Side-chain replacements in a minibinder against an MnmA-like domain protein

The target is a tRNA-specific 2-thiouridylase MnmA-like C-terminal domain-containing protein from unclassified Gemmatimonadota, possibly a single domain of it.

Target sequence: MVVGRGAELFGHELSLTEVNWLADPLAPGDAVWVQCRYRARAVPGTIAAQADGRIALRLAEPVRAITPGQSGVLYDADDRLLGGGVIA

Starting binder sequence: NNRKKNLFSKEEQEAVNKIAKEVIKLIEKGEENGLSIEEFEADLEDISEDNSDALKKMSKKQREAMINVLAVYGGGDEELVELIFKVLQ

Here is the predicted structure of the unmutated complex.
Amino acid sequence: MVVGRGAELFGHELSLTEVNWLADPLAPGDAVWVQCRYRARAVPGTIAAQADGRIALRLAEPVRAITPGQSGVLYDADDRLLGGGVIA
Amino acid sequence: NNRKKNLFSKEEQEAVNKIAKEVIKLIEKGEENGLSIEEFEADLEDISEDNSDALKKMSKKQREAMINVLAVYGGGDEELVELIFKVLQ
């Protein structure tokens, strides 16, 4: 359960839509790092579900001020760009 | 394995990763240093020229996927996003 101000999400779950993969798509259980626009670092997490241009992520730490419509860019542990999508 | 229908081969992944990361770094530099739209466009054109062989080899679908990731990253600035589409298409 994520709670934020207004439409924001706060917690350890994040969903992306319209995901475009620039590398091999990740699978449930795979580690991932998610960078939102203007953030200094990507937040580590795990793929909870993946299908049809959508992914659900479980983040290793709660994230505040996630607003639907913002971006999420996906990286692996070696800082390779995996893809990106729109926060739902 | 259903997730294995990859748009990019391993070699293509290296090229697209390089290009996309260069553009992302440029976006971050522009925000940090206050680049004008003209300076951003010029630097973006340099990236395009430096990677022209790889860009020319991309299929339409591959190019769209890369540009869409970049557009999502830059989505708060419509003029910047428009330039990314213009220069990298």
């Amino acid at each position: 359960m994520v709670v934020g101000r207004g439409a924001e999400l706060f917690g350890h779950e994040l969903s992306l839509t319209e995901v475009n993969w620039l590398a091999d798509p990740l699978a449930p259980g795979d580690a991932v790092w998610v960078q939102c626009r203007y953030r200094a670092r990507a937040v580590p997490g795990t793929i909870a579900a993946q299908a049809d241009g959508r992914i659900a992520l479980r983040l290793a730490e709660p994230v505040r001020a996630i607003t639907p419509g913002q971006s999420g860019v996906l990286y692996d542990a070696d800082d390779r760009l995996l893809g990106g999508g729109v926060i739902a | 394995n259903n997730r294995k229908k990859n748009l990019f081969s391993k070699e293509e992944q290296e090229a697209v990763n390089k290009i996309a990361k260069e553009v992302i770094k440029l976006i971050e530099k522009g925000e940090e240093n206050g680049l004008s739209i003209e300076e951003f466009e010029a630097d973006l054109e340099d990236i395009s020229e430096d990677n022209s062989d790889a860009l020319k080899k991309m299929s339409k679908k591959q190019r769209e996927a890369m540009i869409n990731v970049l557009a999502v990253y830059g989505g708060g600035d419509e003029e910047l996003v428009e330039l990314i589409f213009k220069v990298l298409q």

All structures and binding outcomes here are computed predictions, not measurements.

1. Computed against the starting design, R3->V + V69->T is negative for binding, and neither replacement is kept. Binder V69 lies against target N20, L22, G83 and G84; threonine reaches L81 but leaves N20 and G84. Its hydroxyl may suit this largely nonpolar patch poorly, although position 3 also loses faint contact with target P25 and Q50.

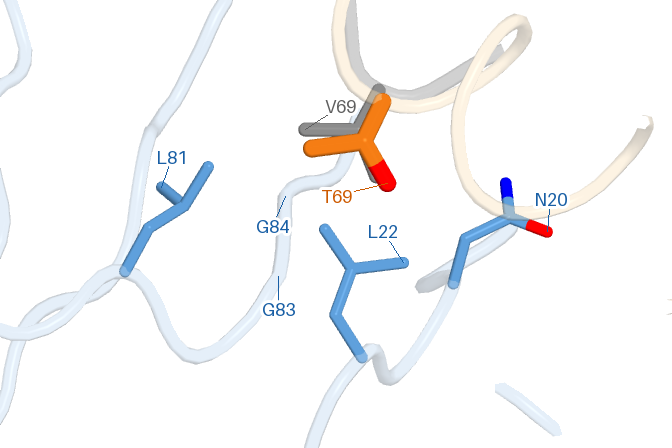
V69->T beside target N20, L22, L81, G83 and G84, with the old side chain gray, the new one orange and the target's residues blue. Each close-up shows one of several predicted models, with close polar atoms joined by dashes; the text follows the consensus of the predictions, so the two can differ.

2. The predicted affinity of N68->Q + G76->K comes out about even with the starting design, which remains the current lead. Either amide at binder position 68 only grazes target N20, and loop position 76 makes no lasting contact before or after.

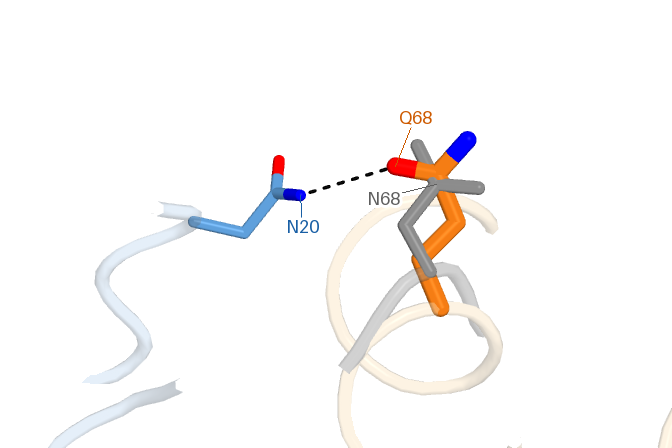
N68->Q beside target N20.

3. R3->D + Q62->L makes predicted binding much stronger, and both replacements are carried forward. In helix 3, binder Q62 has no stable partner, whereas leucine rests against target L22, plausibly burying more nonpolar surface. D3 stays clear of the target, but the binder's N-terminal region rearranges: N6 and K10 give up interactions with target D24, while L7 hydrogen-bonds to it through the backbone and meets target P25. Neither replacement can be credited alone.

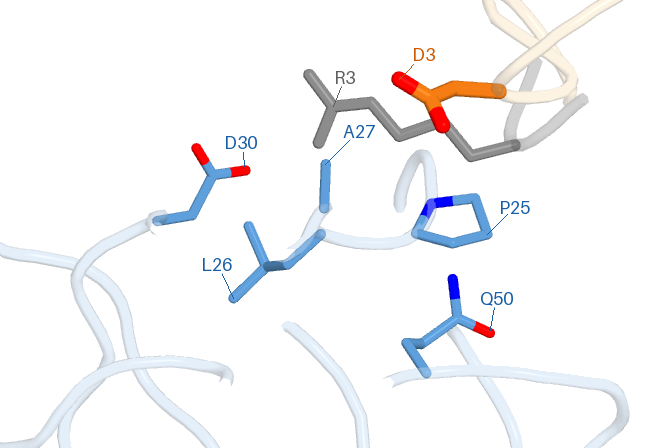
R3->D with target P25, L26, A27, D30 and Q50.

4. Computed against the current lead, K5->G + N6->S is essentially flat for binding and is not adopted. Glycine drops a marginal contact with target D24, but serine, small and polar like asparagine, still hydrogen-bonds to that residue.

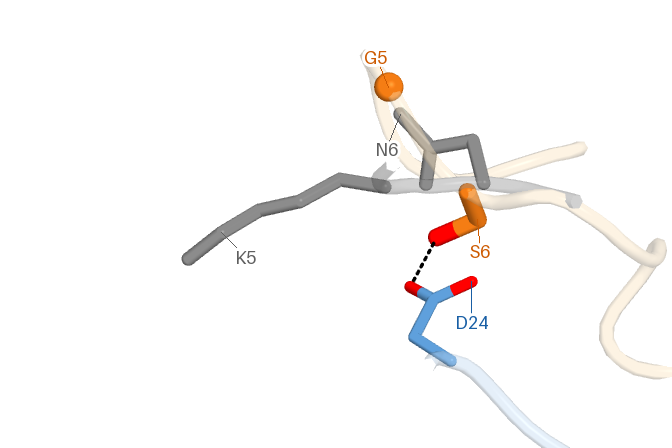
N6->S and K5->G beside target D24.

5. The predicted affinity of Q13->F + M66->K comes out far behind the current lead, with no reliable placement of the binder. Before the change, binder Q13 sits against target A23 and M66 brushes target L22. A bulky ring or a charge might disturb this region, but the uncertain structure cannot confirm either explanation.

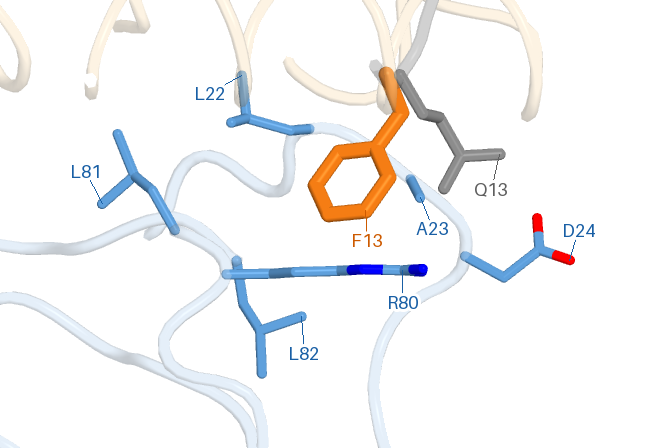
Q13->F with target L22, A23, D24, R80, L81 and L82.

6. E14->D + Y73->L makes predicted binding much weaker. Binder D14 forms a salt bridge with target R80, which glutamate only skims. Leucine at 73 keeps contact with target V73 but loses tyrosine's packing and backbone hydrogen bond with target R37, and binder K21 no longer rests against target Y75 and D79. These losses appear to outweigh the new ion pair.

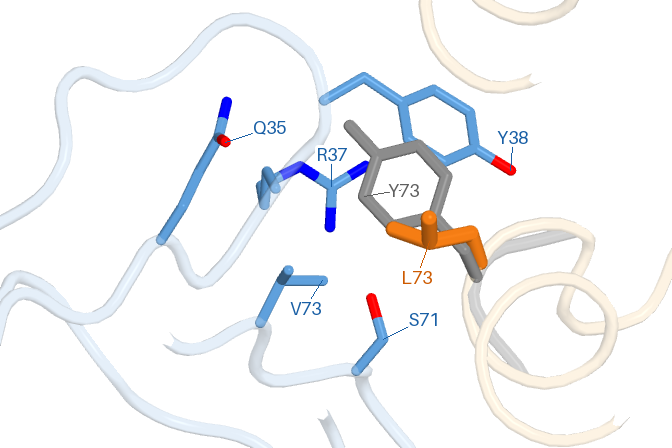
Y73->L with target Q35, R37, Y38, S71 and V73.

7. Computed against the current lead, L62->F + G74->I is strongly negative for binding. Phenylalanine still meets target L22, and isoleucine adds only a glancing contact with target Y38. Binder K21, N68 and V72 lose packing against target Y75, N20 and V86, respectively, suggesting that extra bulk at either end of helix 3 unsettles the fit.

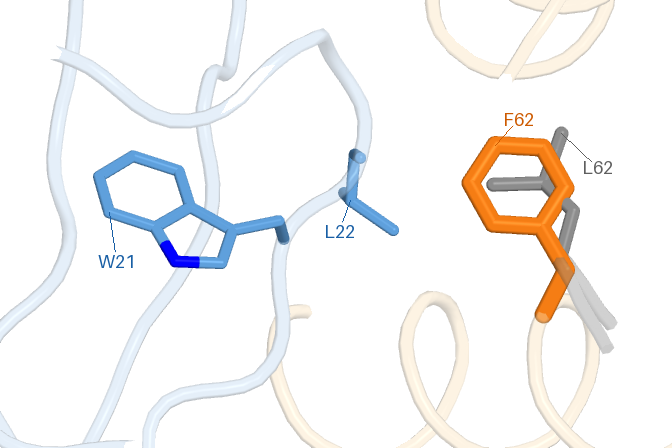
L62->F beside target W21 and L22.

8. The modelled affinity of E31->P + V69->A falls far behind the current lead, and the binder's position becomes uncertain. Proline removes the carboxylate that pairs with target R37 and may distort helix 1. Alanine shortens the side chain that covers target N20, L22, G83 and G84. Either could account for the result.

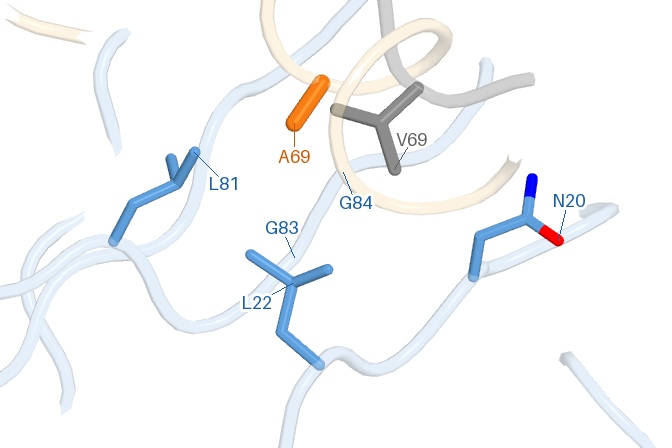
V69->A with target N20, L22, L81, G83 and G84.

9. L7->K + E12->Q makes predicted binding much weaker. Binder position 12 has no steady partner in either form. Lysine at 7 loses leucine's backbone hydrogen bond to target D24 and its contact with P25, while binder F8 leaves target A23. A positive charge near D24 seems a poor substitute for the loop's fit.

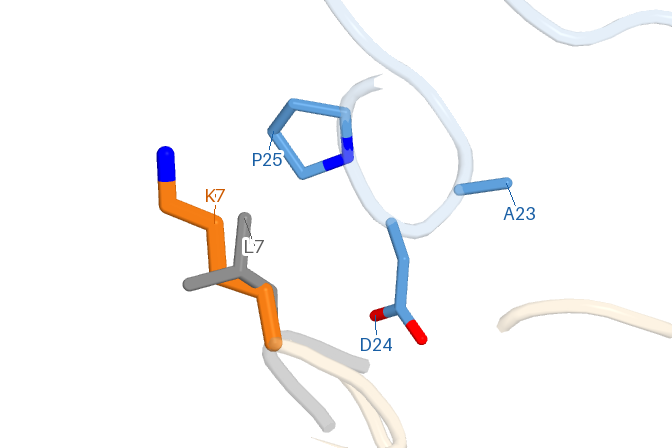
L7->K with target A23, D24 and P25.

10. Computed against the current lead, E31->F + M66->R is strongly negative for binding and yields no dependable complex. Phenylalanine cannot reproduce the salt bridge to target R37, and arginine introduces charge beside target L22. The result echoes trial 5, though the charge at position 66 is never tested alone.

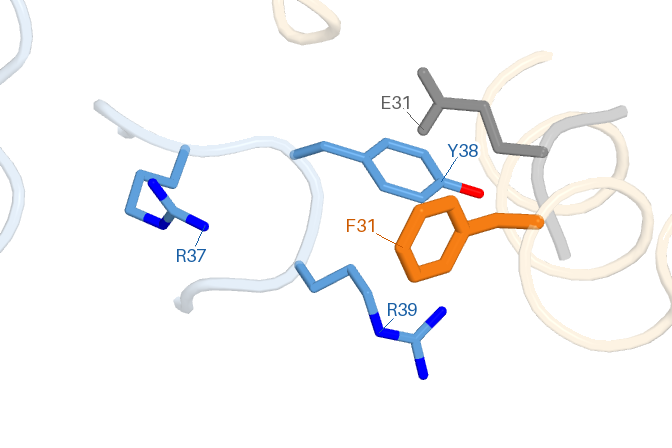
E31->F with target R37, Y38 and R39.

11. The predicted affinity of F8->I + G75->N comes out behind the current lead. Isoleucine preserves contact with target L22 and A23, and binder N75 gains a hydrogen bond to the backbone of target G69. However, binder E31 and Y73 exchange their polar bonds to target R37 for contact with Y38, and binder L7 leaves target P25, perhaps offsetting that gain.

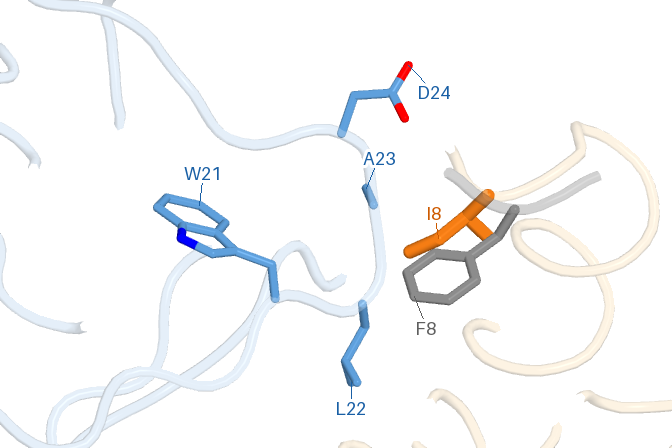
F8->I with target W21, L22, A23 and D24.

12. K5->E + N6->V makes predicted binding weaker. Both loop positions lose touch with target D24, and binder L7 detaches from target D24 and P25. Glutamate may be repelled by the aspartate, or branched valine may alter the backbone; glycine and serine at these positions were tolerated.

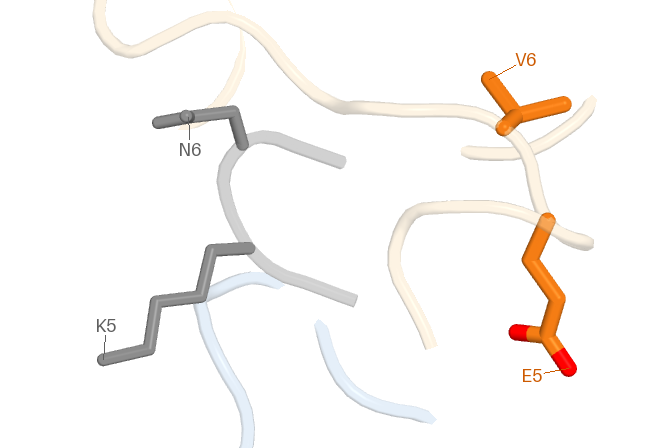
N6->V and K5->E, with the old binder laid onto the new pose and no target residue close enough to draw.

13. Computed against the current lead, L62->M + G74->P is strongly negative for binding. Methionine maintains contact with target L22, and proline makes none of its own. Binder L7 nevertheless releases target D24 and P25, and F8 leaves target L22. Proline may strain the end of helix 3, but the local contacts do not explain these distant losses.

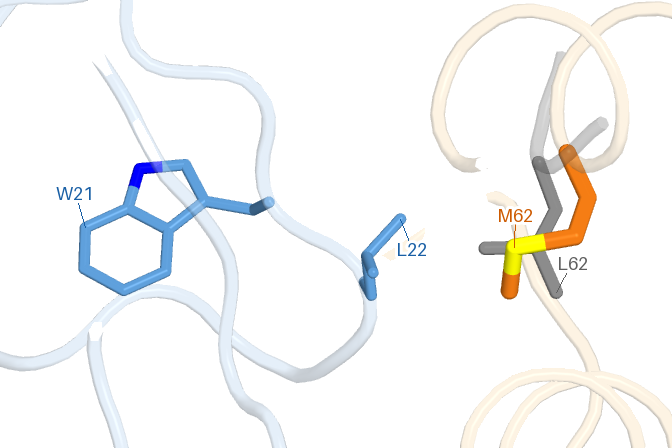
L62->M beside target W21 and L22.

14. The predicted affinity of F8->Y + Y73->H comes out ahead, and this variant becomes the current lead. Binder Y8 retains target L22 but not A23. Histidine trades tyrosine's contacts with target R37 and V73 for packing and hydrogen bonds with Y38 and S71, the bond to Y38 involving backbone. Binder E31 loses its salt bridge to target R37, while I27 and E28 settle against target Y38 and E28 hydrogen-bonds to target Q35. The smaller polar ring plausibly allows this arrangement, though its effect is not isolated.

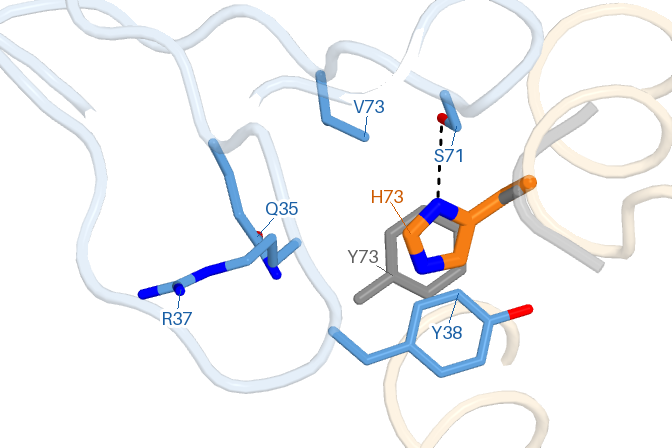
Y73->H with target Q35, R37, Y38, S71 and V73.

15. L62->N + G74->R makes predicted binding much weaker than in the current lead. Arginine lies against target Y38 and hydrogen-bonds to it, but polar asparagine abandons target L22. Binder L7, I24 and I27 also lose interactions with target D24, L81 and Y38, respectively. The lost nonpolar contact and the removal of glycine are both possible causes.

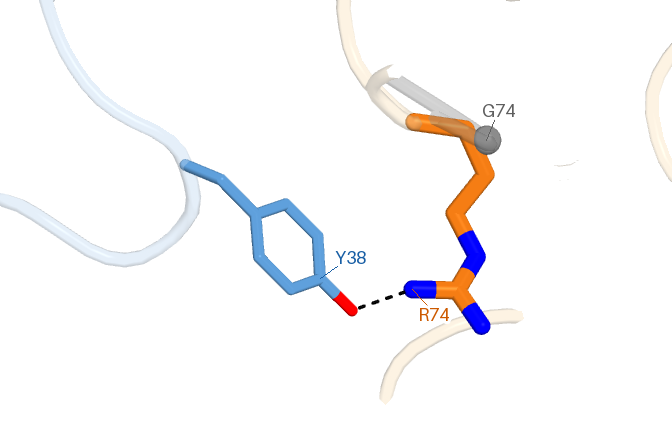
G74->R beside target Y38, with the old binder laid onto the new pose.

16. Computed against the current lead, E28->Q + V72->L is strongly negative for binding. Binder E28 engages target Q35, Y38 and R39, whereas neutral glutamine merely grazes Y38. Leucine keeps target S71 but shifts from V86 to G84 and G85. Binder E32 also loses its salt bridge to target R39, so reduced charge complementarity and added bulk may both contribute.

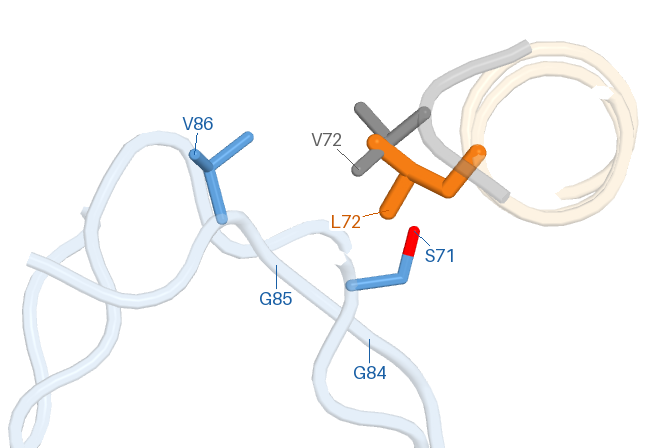
V72->L with target S71, G84, G85 and V86.

17. The modelled affinity of L7->I + E28->D comes out behind the current lead. Isoleucine loses the backbone hydrogen bond to target D24 and the contact with P25. Aspartate still touches target R39 but seems too short to preserve glutamate's hydrogen bonds to Q35 and the R39 backbone.

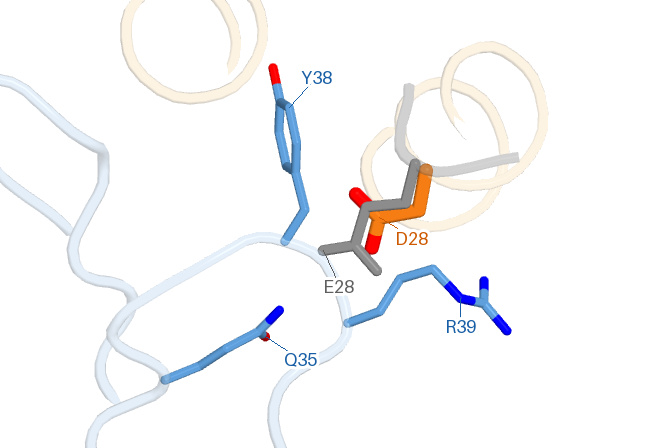
E28->D with target Q35, Y38 and R39.

18. E31->V + A65->N leaves predicted binding about the same, and the current lead stands. Valine meets target Y38 as glutamate does, so this charge appears dispensable in the present arrangement. Asparagine keeps target N20 and adds a hydrogen bond to the backbone of W21, while binder L7 and I27 slip from target P25 and Y38.

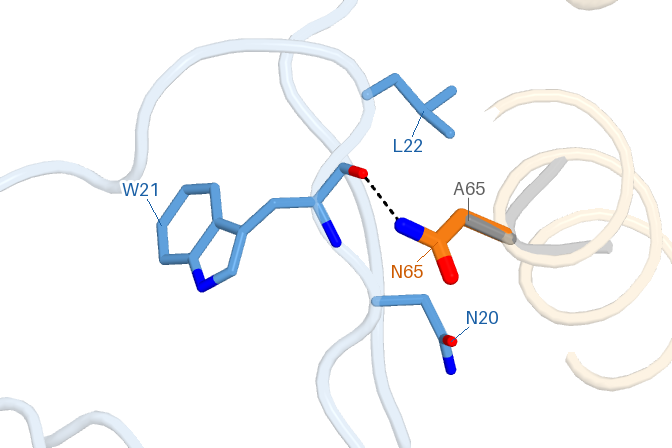
A65->N with target N20, W21 and L22.

19. Computed against the current lead, N6->S + A65->N is roughly flat for binding and is not retained. Serine, like asparagine, only brushes target D24. Binder N65 again bonds to the backbone of target W21 and L7 again leaves target P25, so gain and loss may cancel.

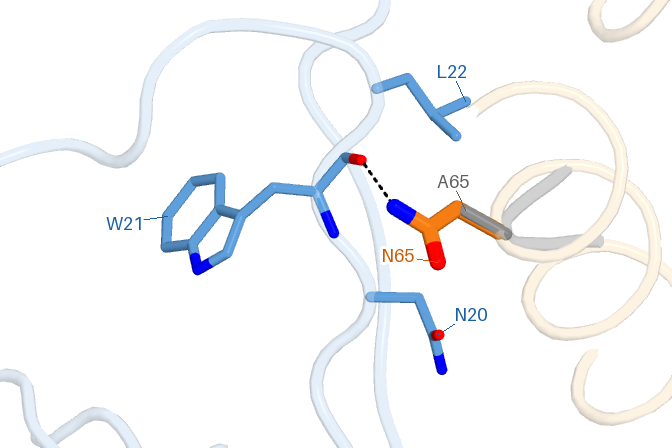
A65->N beside target N20, W21 and L22.

The best design overall comes from trial 14 and carries R3->D + F8->Y + Q62->L + Y73->H. Its interface is modelled with confidence, and its predicted binding is far stronger than that of the starting design.

Final binder sequence: NNDKKNLYSKEEQEAVNKIAKEVIKLIEKGEENGLSIEEFEADLEDISEDNSDALKKMSKKLREAMINVLAVHGGGDEELVELIFKVLQ

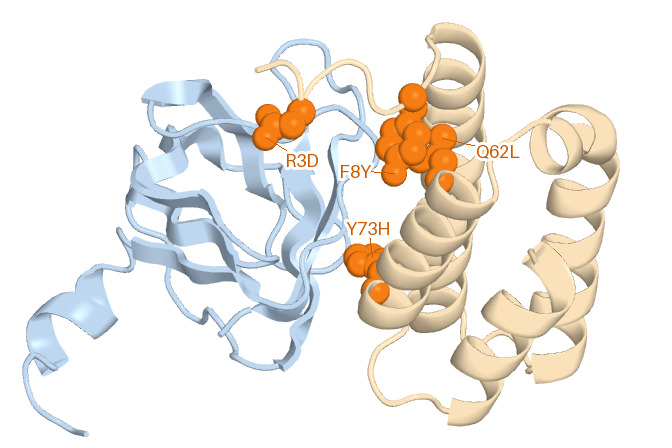
The final complex, with the target pale blue, the binder pale orange and side chains that differ from the start as orange spheres.

Because replacements come in pairs, preferences at single positions remain inferences. The predictions favor nonpolar cover around target L22, supplied by an aromatic ring at binder position 8, valines at 16 and 69, and leucine at 62. They also favor leucine at binder position 7 beside target D24 and P25, compact valine at 72 against target S71 and V86, and histidine at 73 between target S71 and Y38. Along helix 1, the favored design pairs binder E28 and E32 with the target's Q35, Y38 and R39 region, and binder E14 and K21 with target R80 and D79, while binder N17 hydrogen-bonds to the backbone of target L81.

The computed results disfavor variants that place a positive charge at binder position 66, replace G74, shrink or add polarity to V69, or shorten or neutralize E28. An added hydrogen bond or salt bridge brings no predicted benefit in several variants that give up contacts elsewhere.